Substitutions in a nanobody against a Pseudomonas transcriptional regulatory protein

Target, the C-terminal region of the regulatory protein: MFRPPRTHEILTVEDLFLNVTQYKVVRDGKPLRLNPTNIEVLALLMRRSPAIVTQSEIATVLWGDGTLKNKNGVATRIHEIRQVVDIGFEVALIHTLHGVGYRLAAVEDAPEKGLVHQQS

Starting nanobody: EVQLVESGGGLVQAGGSLRLSCAASGFTFPIYATDWYRQAPGKQRVVVASIFSDGTPKYSNSVKGRFTISRDNAKNTVYLQMNSLKPEDTAVYYCAAEAYDEELDADGEYWGQGTQVTVSS

In silico complex, binder last:
Amino acid sequence: MFRPPRTHEILTVEDLFLNVTQYKVVRDGKPLRLNPTNIEVLALLMRRSPAIVTQSEIATVLWGDGTLKNKNGVATRIHEIRQVVDIGFEVALIHTLHGVGYRLAAVEDAPEKGLVHQQS
Amino acid sequence: EVQLVESGGGLVQAGGSLRLSCAASGFTFPIYATDWYRQAPGKQRVVVASIFSDGTPKYSNSVKGRFTISRDNAKNTVYLQMNSLKPEDTAVYYCAAEAYDEELDADGEYWGQGTQVTVSS
């Protein structure tokens, strides 16, 4: 089953809060602005936290079937979201796992692939 | 193998200018979005400028009007022109890029080693 009832869906990871029904995103008490498509991608990452979400799974949210409609489409969306969610905060929540996918988490013992390491 | 290499850092007096370059090598795909981050001693790494895949620039409030990000897709190089430099701009500057990597059939994230910028008063 793929769709929960839609009366209210509220997701929380660390200090990041998302009301999916109202498209309201808050981090550390500060409201953030994301377009509806990016909110759906953020919701997927938050529902799956701290598990890895693949590029194909994100493409399914974006285009309905996991097929990349352009090669850069997922990376572009993740970049847009990261620049809203993580900019200016001490802990980055959105992590790229090089060659694998993406994860939303702040748990310090969560594994990251060692192919290309983020320098923070 | 994809690598990002920053260059153009150095020592400059307040009010001066520097141009940083971020050259990508080993790419079999175009640079999609590229960010310049900086990290001052004892501080978190923060973004100062971004250039999105469509060429749209974005700047942090601390550098708007003084810094200009641009890119040359034919050379896989992103530039940061830094004018009217202030001592508070002193930091290690890093470039970072995300792009679809055809060898991985997946997105890759790439960081440079950083280049030091020091602005004396």

The site comprised a helical face of the target, including Q55, N72, A75, H79, R82 and Q83, together with strand residues T96 and Y102 and loops bearing K71, I87, H98 and G99. Below, target residues are labelled as such and all others belong to the binder, with sequential rather than antibody numbering. All structures and outcomes were predicted by computation, and none was measured.

The first step, A106G+E109R, altered CDR3, where A106 lay against target G99 and E109 against target T96. Once the pair was introduced, the nanobody became a tighter predicted binder and the current lead. G106 only grazed the target, while R109 kept a backbone hydrogen bond to target H98 and packed against target T96 and R82, despite the latter's like charge. E98 gained a hydrogen bond to target Y102, suggesting that the loop had settled more favorably.

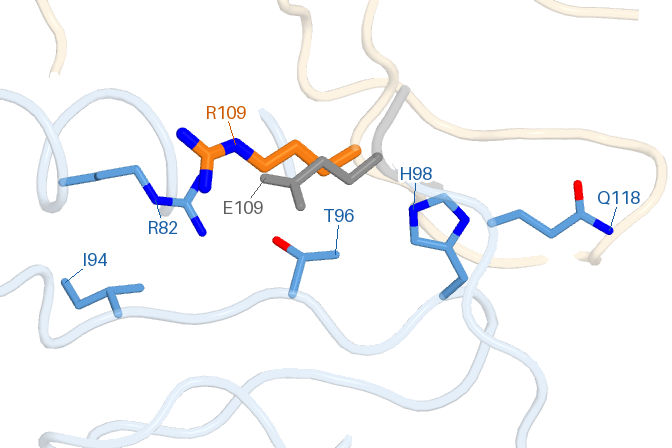
E109R with target R82, T96 and H98, showing the old side chain in gray, the new one in orange and target residues in blue. Each close-up shows one of several predicted models, with close polar atoms joined by dashes; some don't hold up in repeat predictions, and the text doesn't count them.

E98W+Y100W replaced a glutamate that formed a salt bridge with target R82 and hydrogen bonds with target T96 and Y102, and a tyrosine resting on target K71. The variant lost much of its predicted affinity. It could not be placed reliably, perhaps because tryptophan at 98 was too bulky and lacked the charge for this polar site.

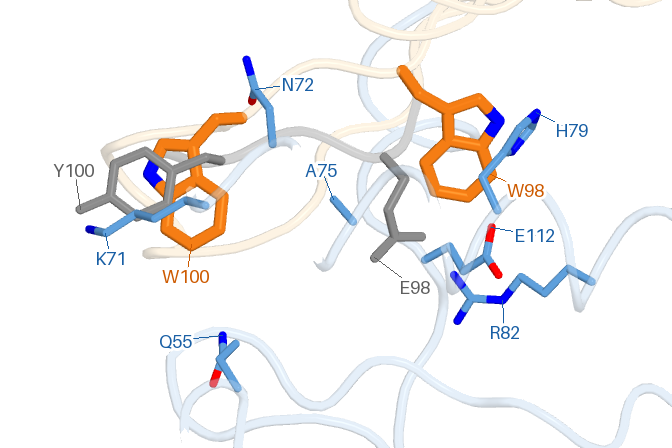
E98W+Y100W with target K71, N72, H79 and R82.

E98L+A99Y removed the same glutamate and enlarged an alanine that skimmed target A75. This binder was a far weaker predicted hit than the current lead. The pose shifted, leaving L98 against target H79 and Y99 scarcely reaching target N72. Leucine's nonpolar contact probably could not replace the salt bridge and hydrogen bonds.

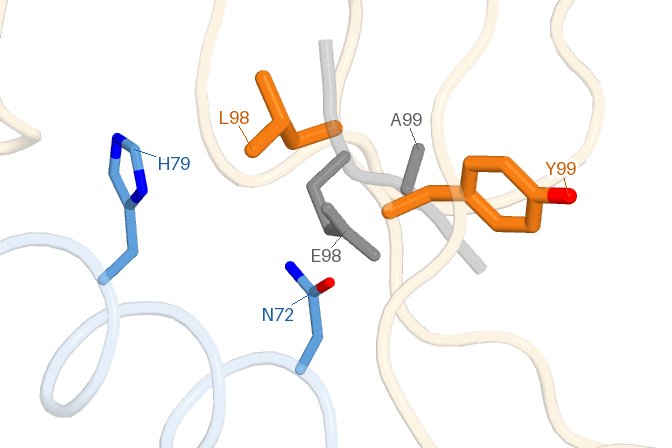
E98L+A99Y with target N72 and H79, the old binder superimposed on the new pose.

E98L+D107Q changed both E98 and D107, which hydrogen-bonded to target Q55 and Y102 and to the backbone of target A75 and G99. With these substitutions, modelled binding became much weaker. No dependable pose emerged. Beyond the loss of E98, the longer, neutral glutamine may have been a poor match for the bonding geometry of aspartate.

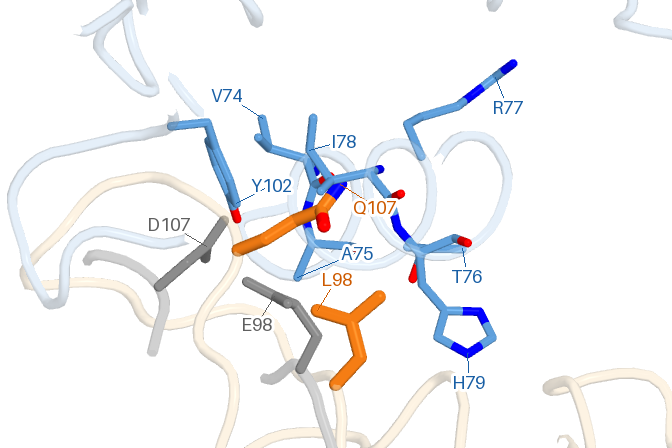
E98L+D107Q with target A75, H79 and Y102, the variant superimposed on the earlier pose.

In Y32D+D105T+Y110E, the outgoing tyrosines touched target N72 and H98, respectively, and D105 formed a salt bridge with target K71. The variant's computed affinity fell sharply. Its placement was uncertain, but exchanging aromatic packing for carboxylates, which are costly to bury, was a plausible cause.

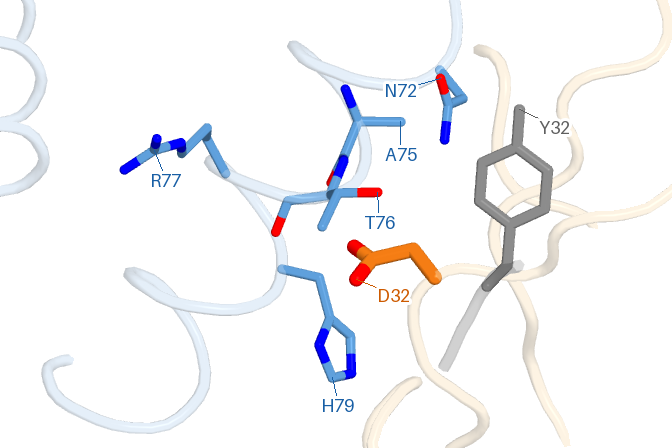
Y32D with target N72, A75 and T76, the variant overlaid on the earlier pose.

L104D+Y110V changed the leucine covering target H98 and G99 and the tyrosine also lying against target H98. The resulting binder was predicted to be far weaker than the current lead. Its contacts could not be assigned, although the result suggested that this target loop preferred large, uncharged neighbors.

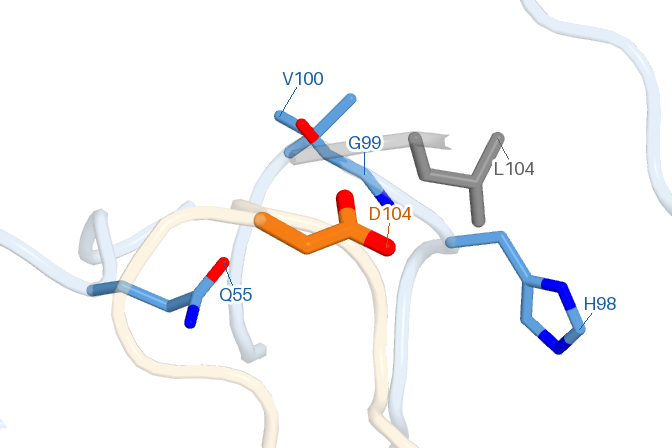
L104D with target Q55, H98 and G99, the variant overlaid on the earlier pose.

Y100F+G106I removed the hydroxyl from the ring beside target K71 and added a branched side chain where glycine brushed target Q55 and G99. Once both were introduced, expected binding became much weaker. The model found no reliable arrangement. Crowding at 106 seemed likely, though a role for the hydroxyl was not excluded.

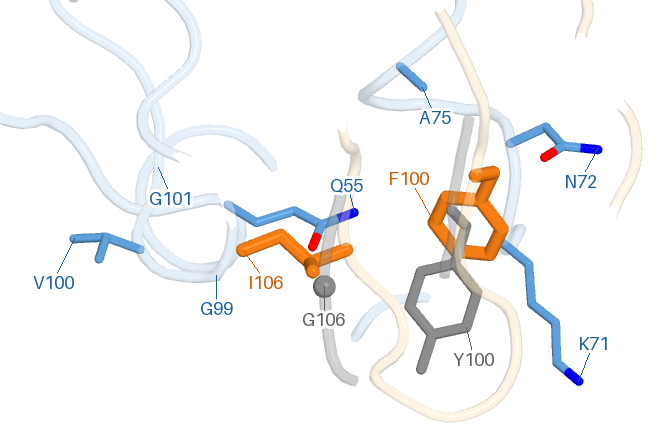
Y100F+G106I with target Q55, K71 and G99.

A33L+D107N+G108A enlarged the alanine on target H79, neutralized the aspartate bonded to target Q55 and Y102, and replaced a glycine lightly touching target T96 and H98. The variant suffered a large loss of predicted affinity. With no trustworthy pose, added bulk could not be distinguished from altered hydrogen bonding as the cause.

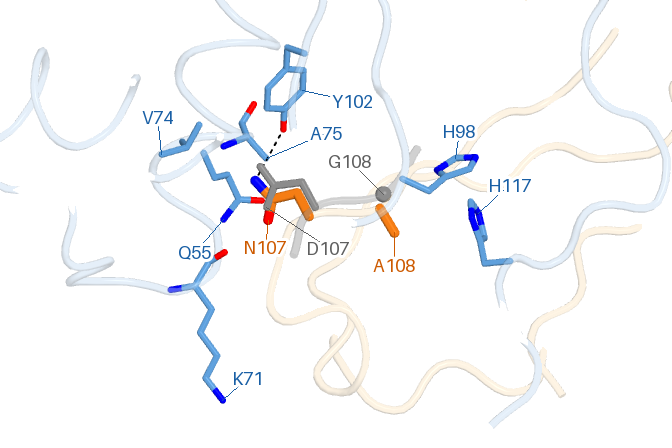
D107N+G108A with target Q55, A75, H98 and Y102.

Y32V+K58N+D105G replaced the tyrosine on target N72, a lysine hydrogen-bonded to the backbone of target Q83, and the aspartate paired with target K71. This binder was a stronger predicted hit and became the current lead. In a shifted pose, V32 packed against target N72, A75 and T76, N58 met target I87, and G105 gave up the salt bridge. F29, P30 and V46 gained contacts with target K71, N72 and E90, respectively. The compact valine may have fitted the helix better, although its contribution was not isolated.

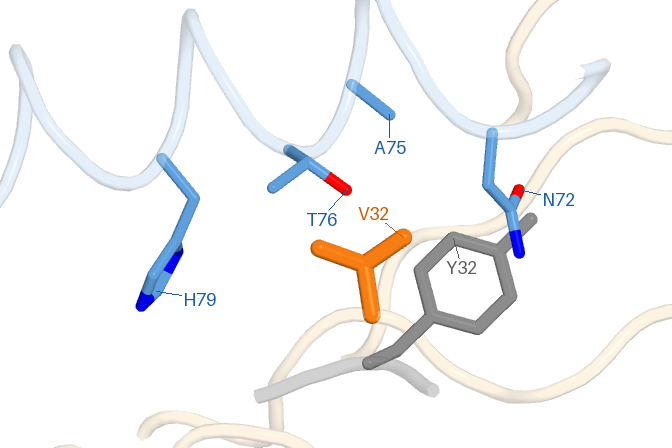
Y32V with target N72, A75, T76 and H79.

A33G+P57A removed a methyl group lying against target H79 and a proline with no persistent target contact. With the pair in place, the nanobody became a tighter binder in the model and was carried forward as the current lead. G33 hardly touched target H79 and A57 still had no stable contact, but V32 now packed against target H79, D35 recovered a hydrogen bond to it that the previous step had lost, and F52 reached target Q83. Glycine may have let its neighbors close around the histidine.

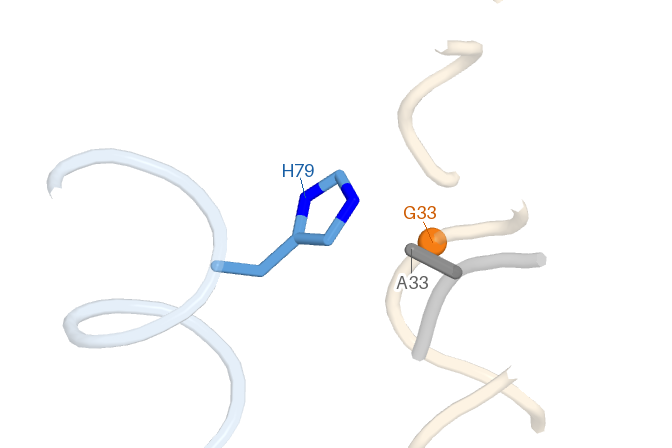
A33G with target H79.

Y59I+R109K exchanged a tyrosine at the edge of target I87 and the arginine lying along target R82 and T96. The variant lost predicted affinity. I59 remained peripheral, while K109 stayed near the charge of target R82 without packing against it, and E98 lost its hydrogen bond to target Y102. Arginine's flat guanidinium group can stack on another arginine, which may explain why lysine was an incomplete replacement.

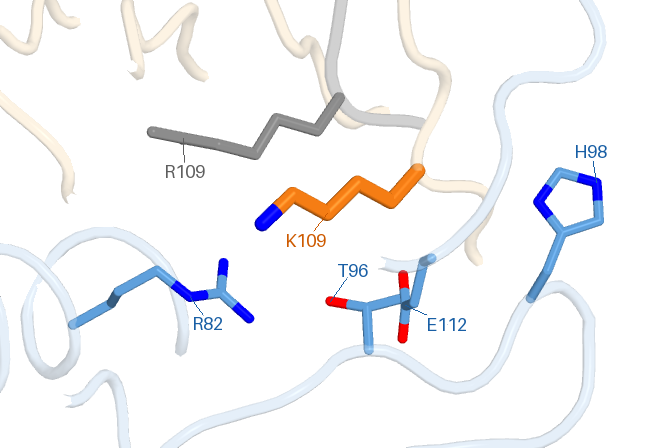
R109K with target R82, T96 and H98.

N58L+R109W placed hydrophobic residues where asparagine touched target I87 and arginine touched target R82 and T96. This binder was a much weaker computed hit than the current lead. No clear binding mode was obtained; the rigid indole may not have fitted where a flexible arginine did.

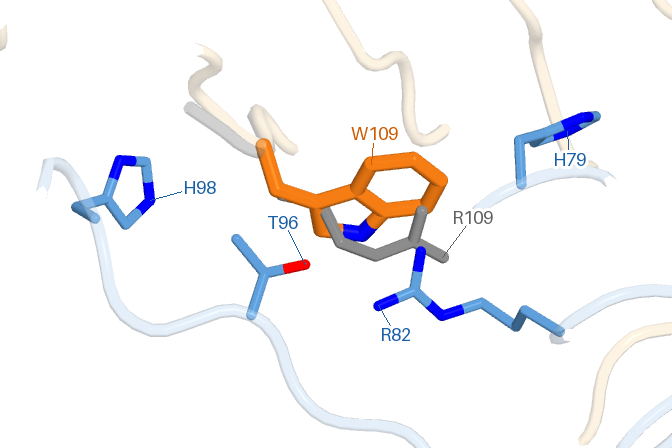
R109W with target R82, T96 and H98, the variant superimposed on the earlier pose.

L104H+D107T altered the leucine over target H98 and G99 and the aspartate held among target Q55, A75 and Y102. Once these were introduced, predicted binding became weaker. H104 made only glancing contact. T107 still hydrogen-bonded to target Q55, but no longer to target Y102 or the backbone of target A75 and G99. Both looser packing and lost polar bonds probably contributed.

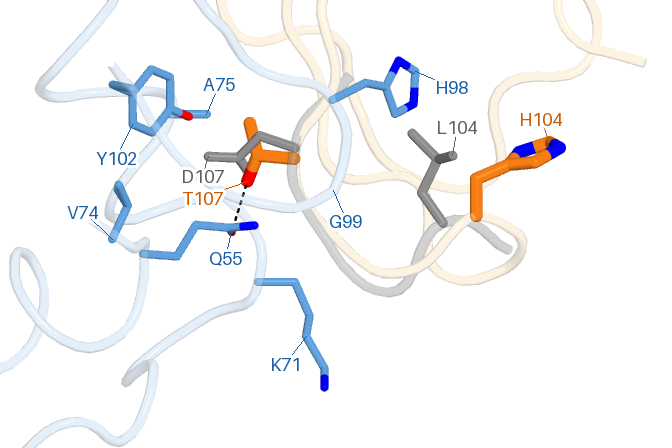
L104H+D107T with target Q55, A75, H98, G99 and Y102.

V32Y+R109E restored two starting residues, replacing the valine against target N72, A75, T76 and H79 and the arginine beside target R82. The variant's modelled affinity dropped steeply, and its pose was unresolved. Both residues had been accommodated in the starting design, so the intervening substitutions may have produced a fit that no longer suited them.

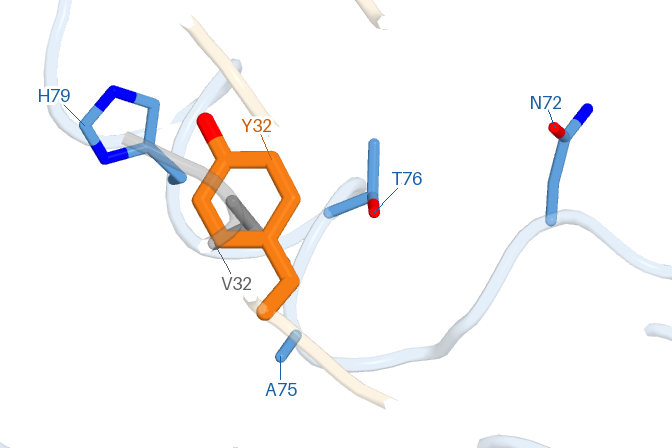
V32Y with target N72, A75, T76 and H79.

D35N+G106P changed the aspartate hydrogen-bonded to target H79 and Q83 and the CDR3 glycine earlier seen near target Q55 and G99. This binder was expected to be far weaker than the current lead. It could not be positioned with confidence. Proline may have restricted the loop, while the amide may have disturbed bonding to the helix.

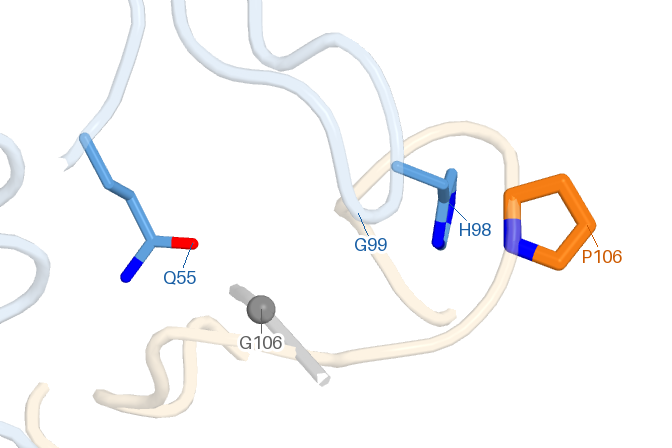
G106P with target Q55, H98 and G99, the variant overlaid on the earlier pose.

F29G+F52L+E98D trimmed the residues contacting target K71, the target H79, E80 and Q83 patch, and target R82, respectively. With all three introduced, predicted binding was neither appreciably tighter nor weaker, and the current lead was retained. G29 lost its contact, and L52 still covered target H79 and E80. D98 kept the salt bridge but hydrogen-bonded to target H79 instead of target T96 and Y102. The preserved charge, with a new salt bridge from E102 to target K71, may have offset the losses.

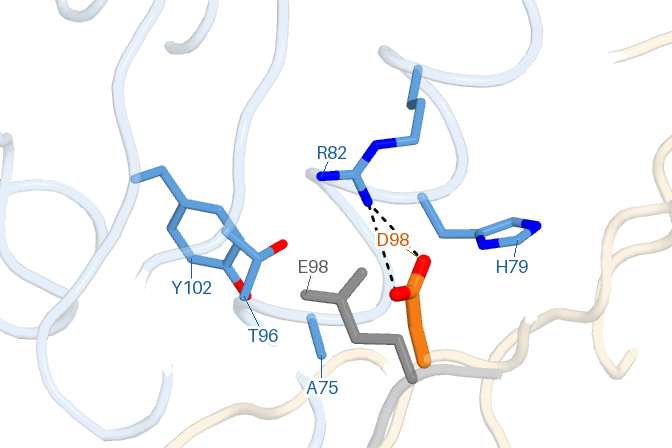
E98D with target H79, R82, T96 and Y102.

T34I+D35N replaced a threonine marginally touching target H79 and the aspartate bonded to target H79 and Q83. The variant lost computed affinity. I34 remained marginal, and N35 only brushed target H79 and R82, without the former hydrogen bonds. This pointed to a need for the carboxylate, although an effect of I34 was not ruled out.

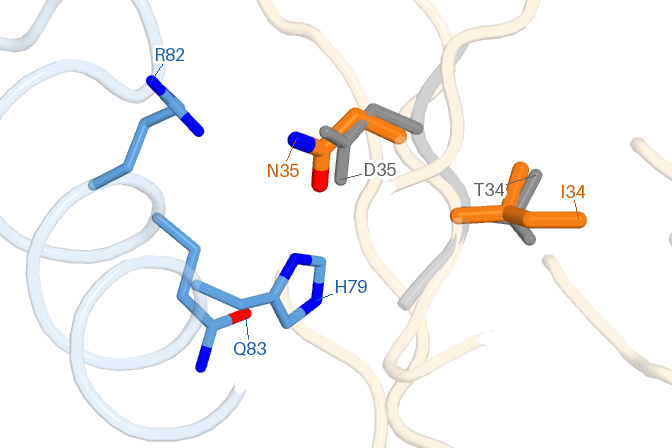
T34I+D35N with target H79, R82 and Q83.

V32N+D35N+N58T changed that aspartate again, along with the valine on the target helix and the asparagine on target I87. This binder was a far weaker predicted hit than the current lead. No reliable contacts were available, but a polar amide in place of valine may have compounded the change at 35.

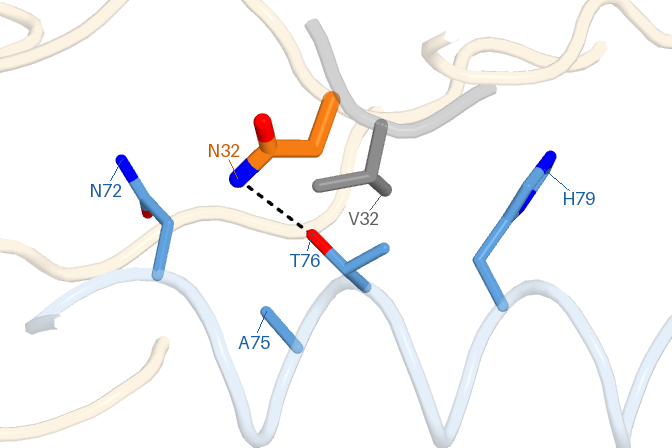
V32N with target N72, A75, T76 and H79.

The best design overall was the lead established by A33G+P57A, which carried Y32V+A33G+P57A+K58N+D105G+A106G+E109R relative to the start. It was predicted to bind far better than the starting nanobody, with a confidently modelled interface.

Final nanobody: EVQLVESGGGLVQAGGSLRLSCAASGFTFPIVGTDWYRQAPGKQRVVVASIFSDGTANYSNSVKGRFTISRDNAKNTVYLQMNSLKPEDTAVYYCAAEAYDEELGGDGRYWGQGTQVTVSS

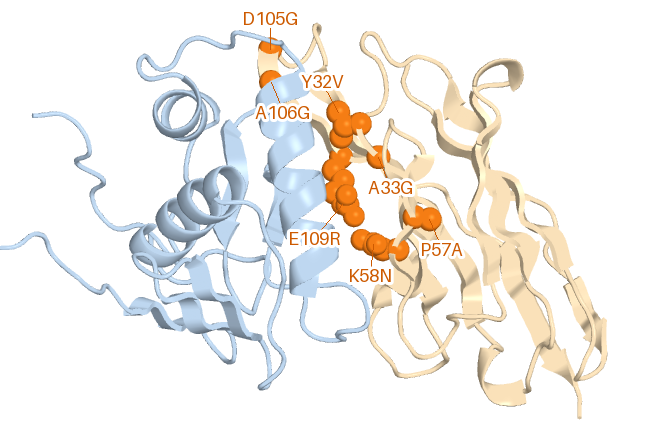
The whole final complex, with the target in pale blue, the binder in pale orange and side chains differing from the start as orange spheres.

Taken together, the predictions favored a binder anchored by acidic side chains: D35 facing target H79 and Q83, glutamate or possibly aspartate at 98 facing target R82, and D107 bonded to target Q55, Y102 and nearby backbone. Around these, they favored a compact nonpolar residue at 32 and a hydrophobic one at 52 on the helix, L104 and Y110 against target H98, and arginine at 109 despite the neighboring positive charge. Y100 covered target L68, K71 and N72, while V46, V47 and N58 engaged the loop around target I87. Glycines at 33, 105 and 106 accompanied the gains, probably by allowing a closer fit.

The predictions disfavored neutralizing the acidic anchors, adding bulk at 33 or 106, placing polar residues at 32 or 104, and returning tyrosine to 32 in the final fit. Because every step combined substitutions, these preferences remained inferences, best supported at 35, 98 and 107, where removing the carboxylate repeatedly coincided with weaker predicted binding.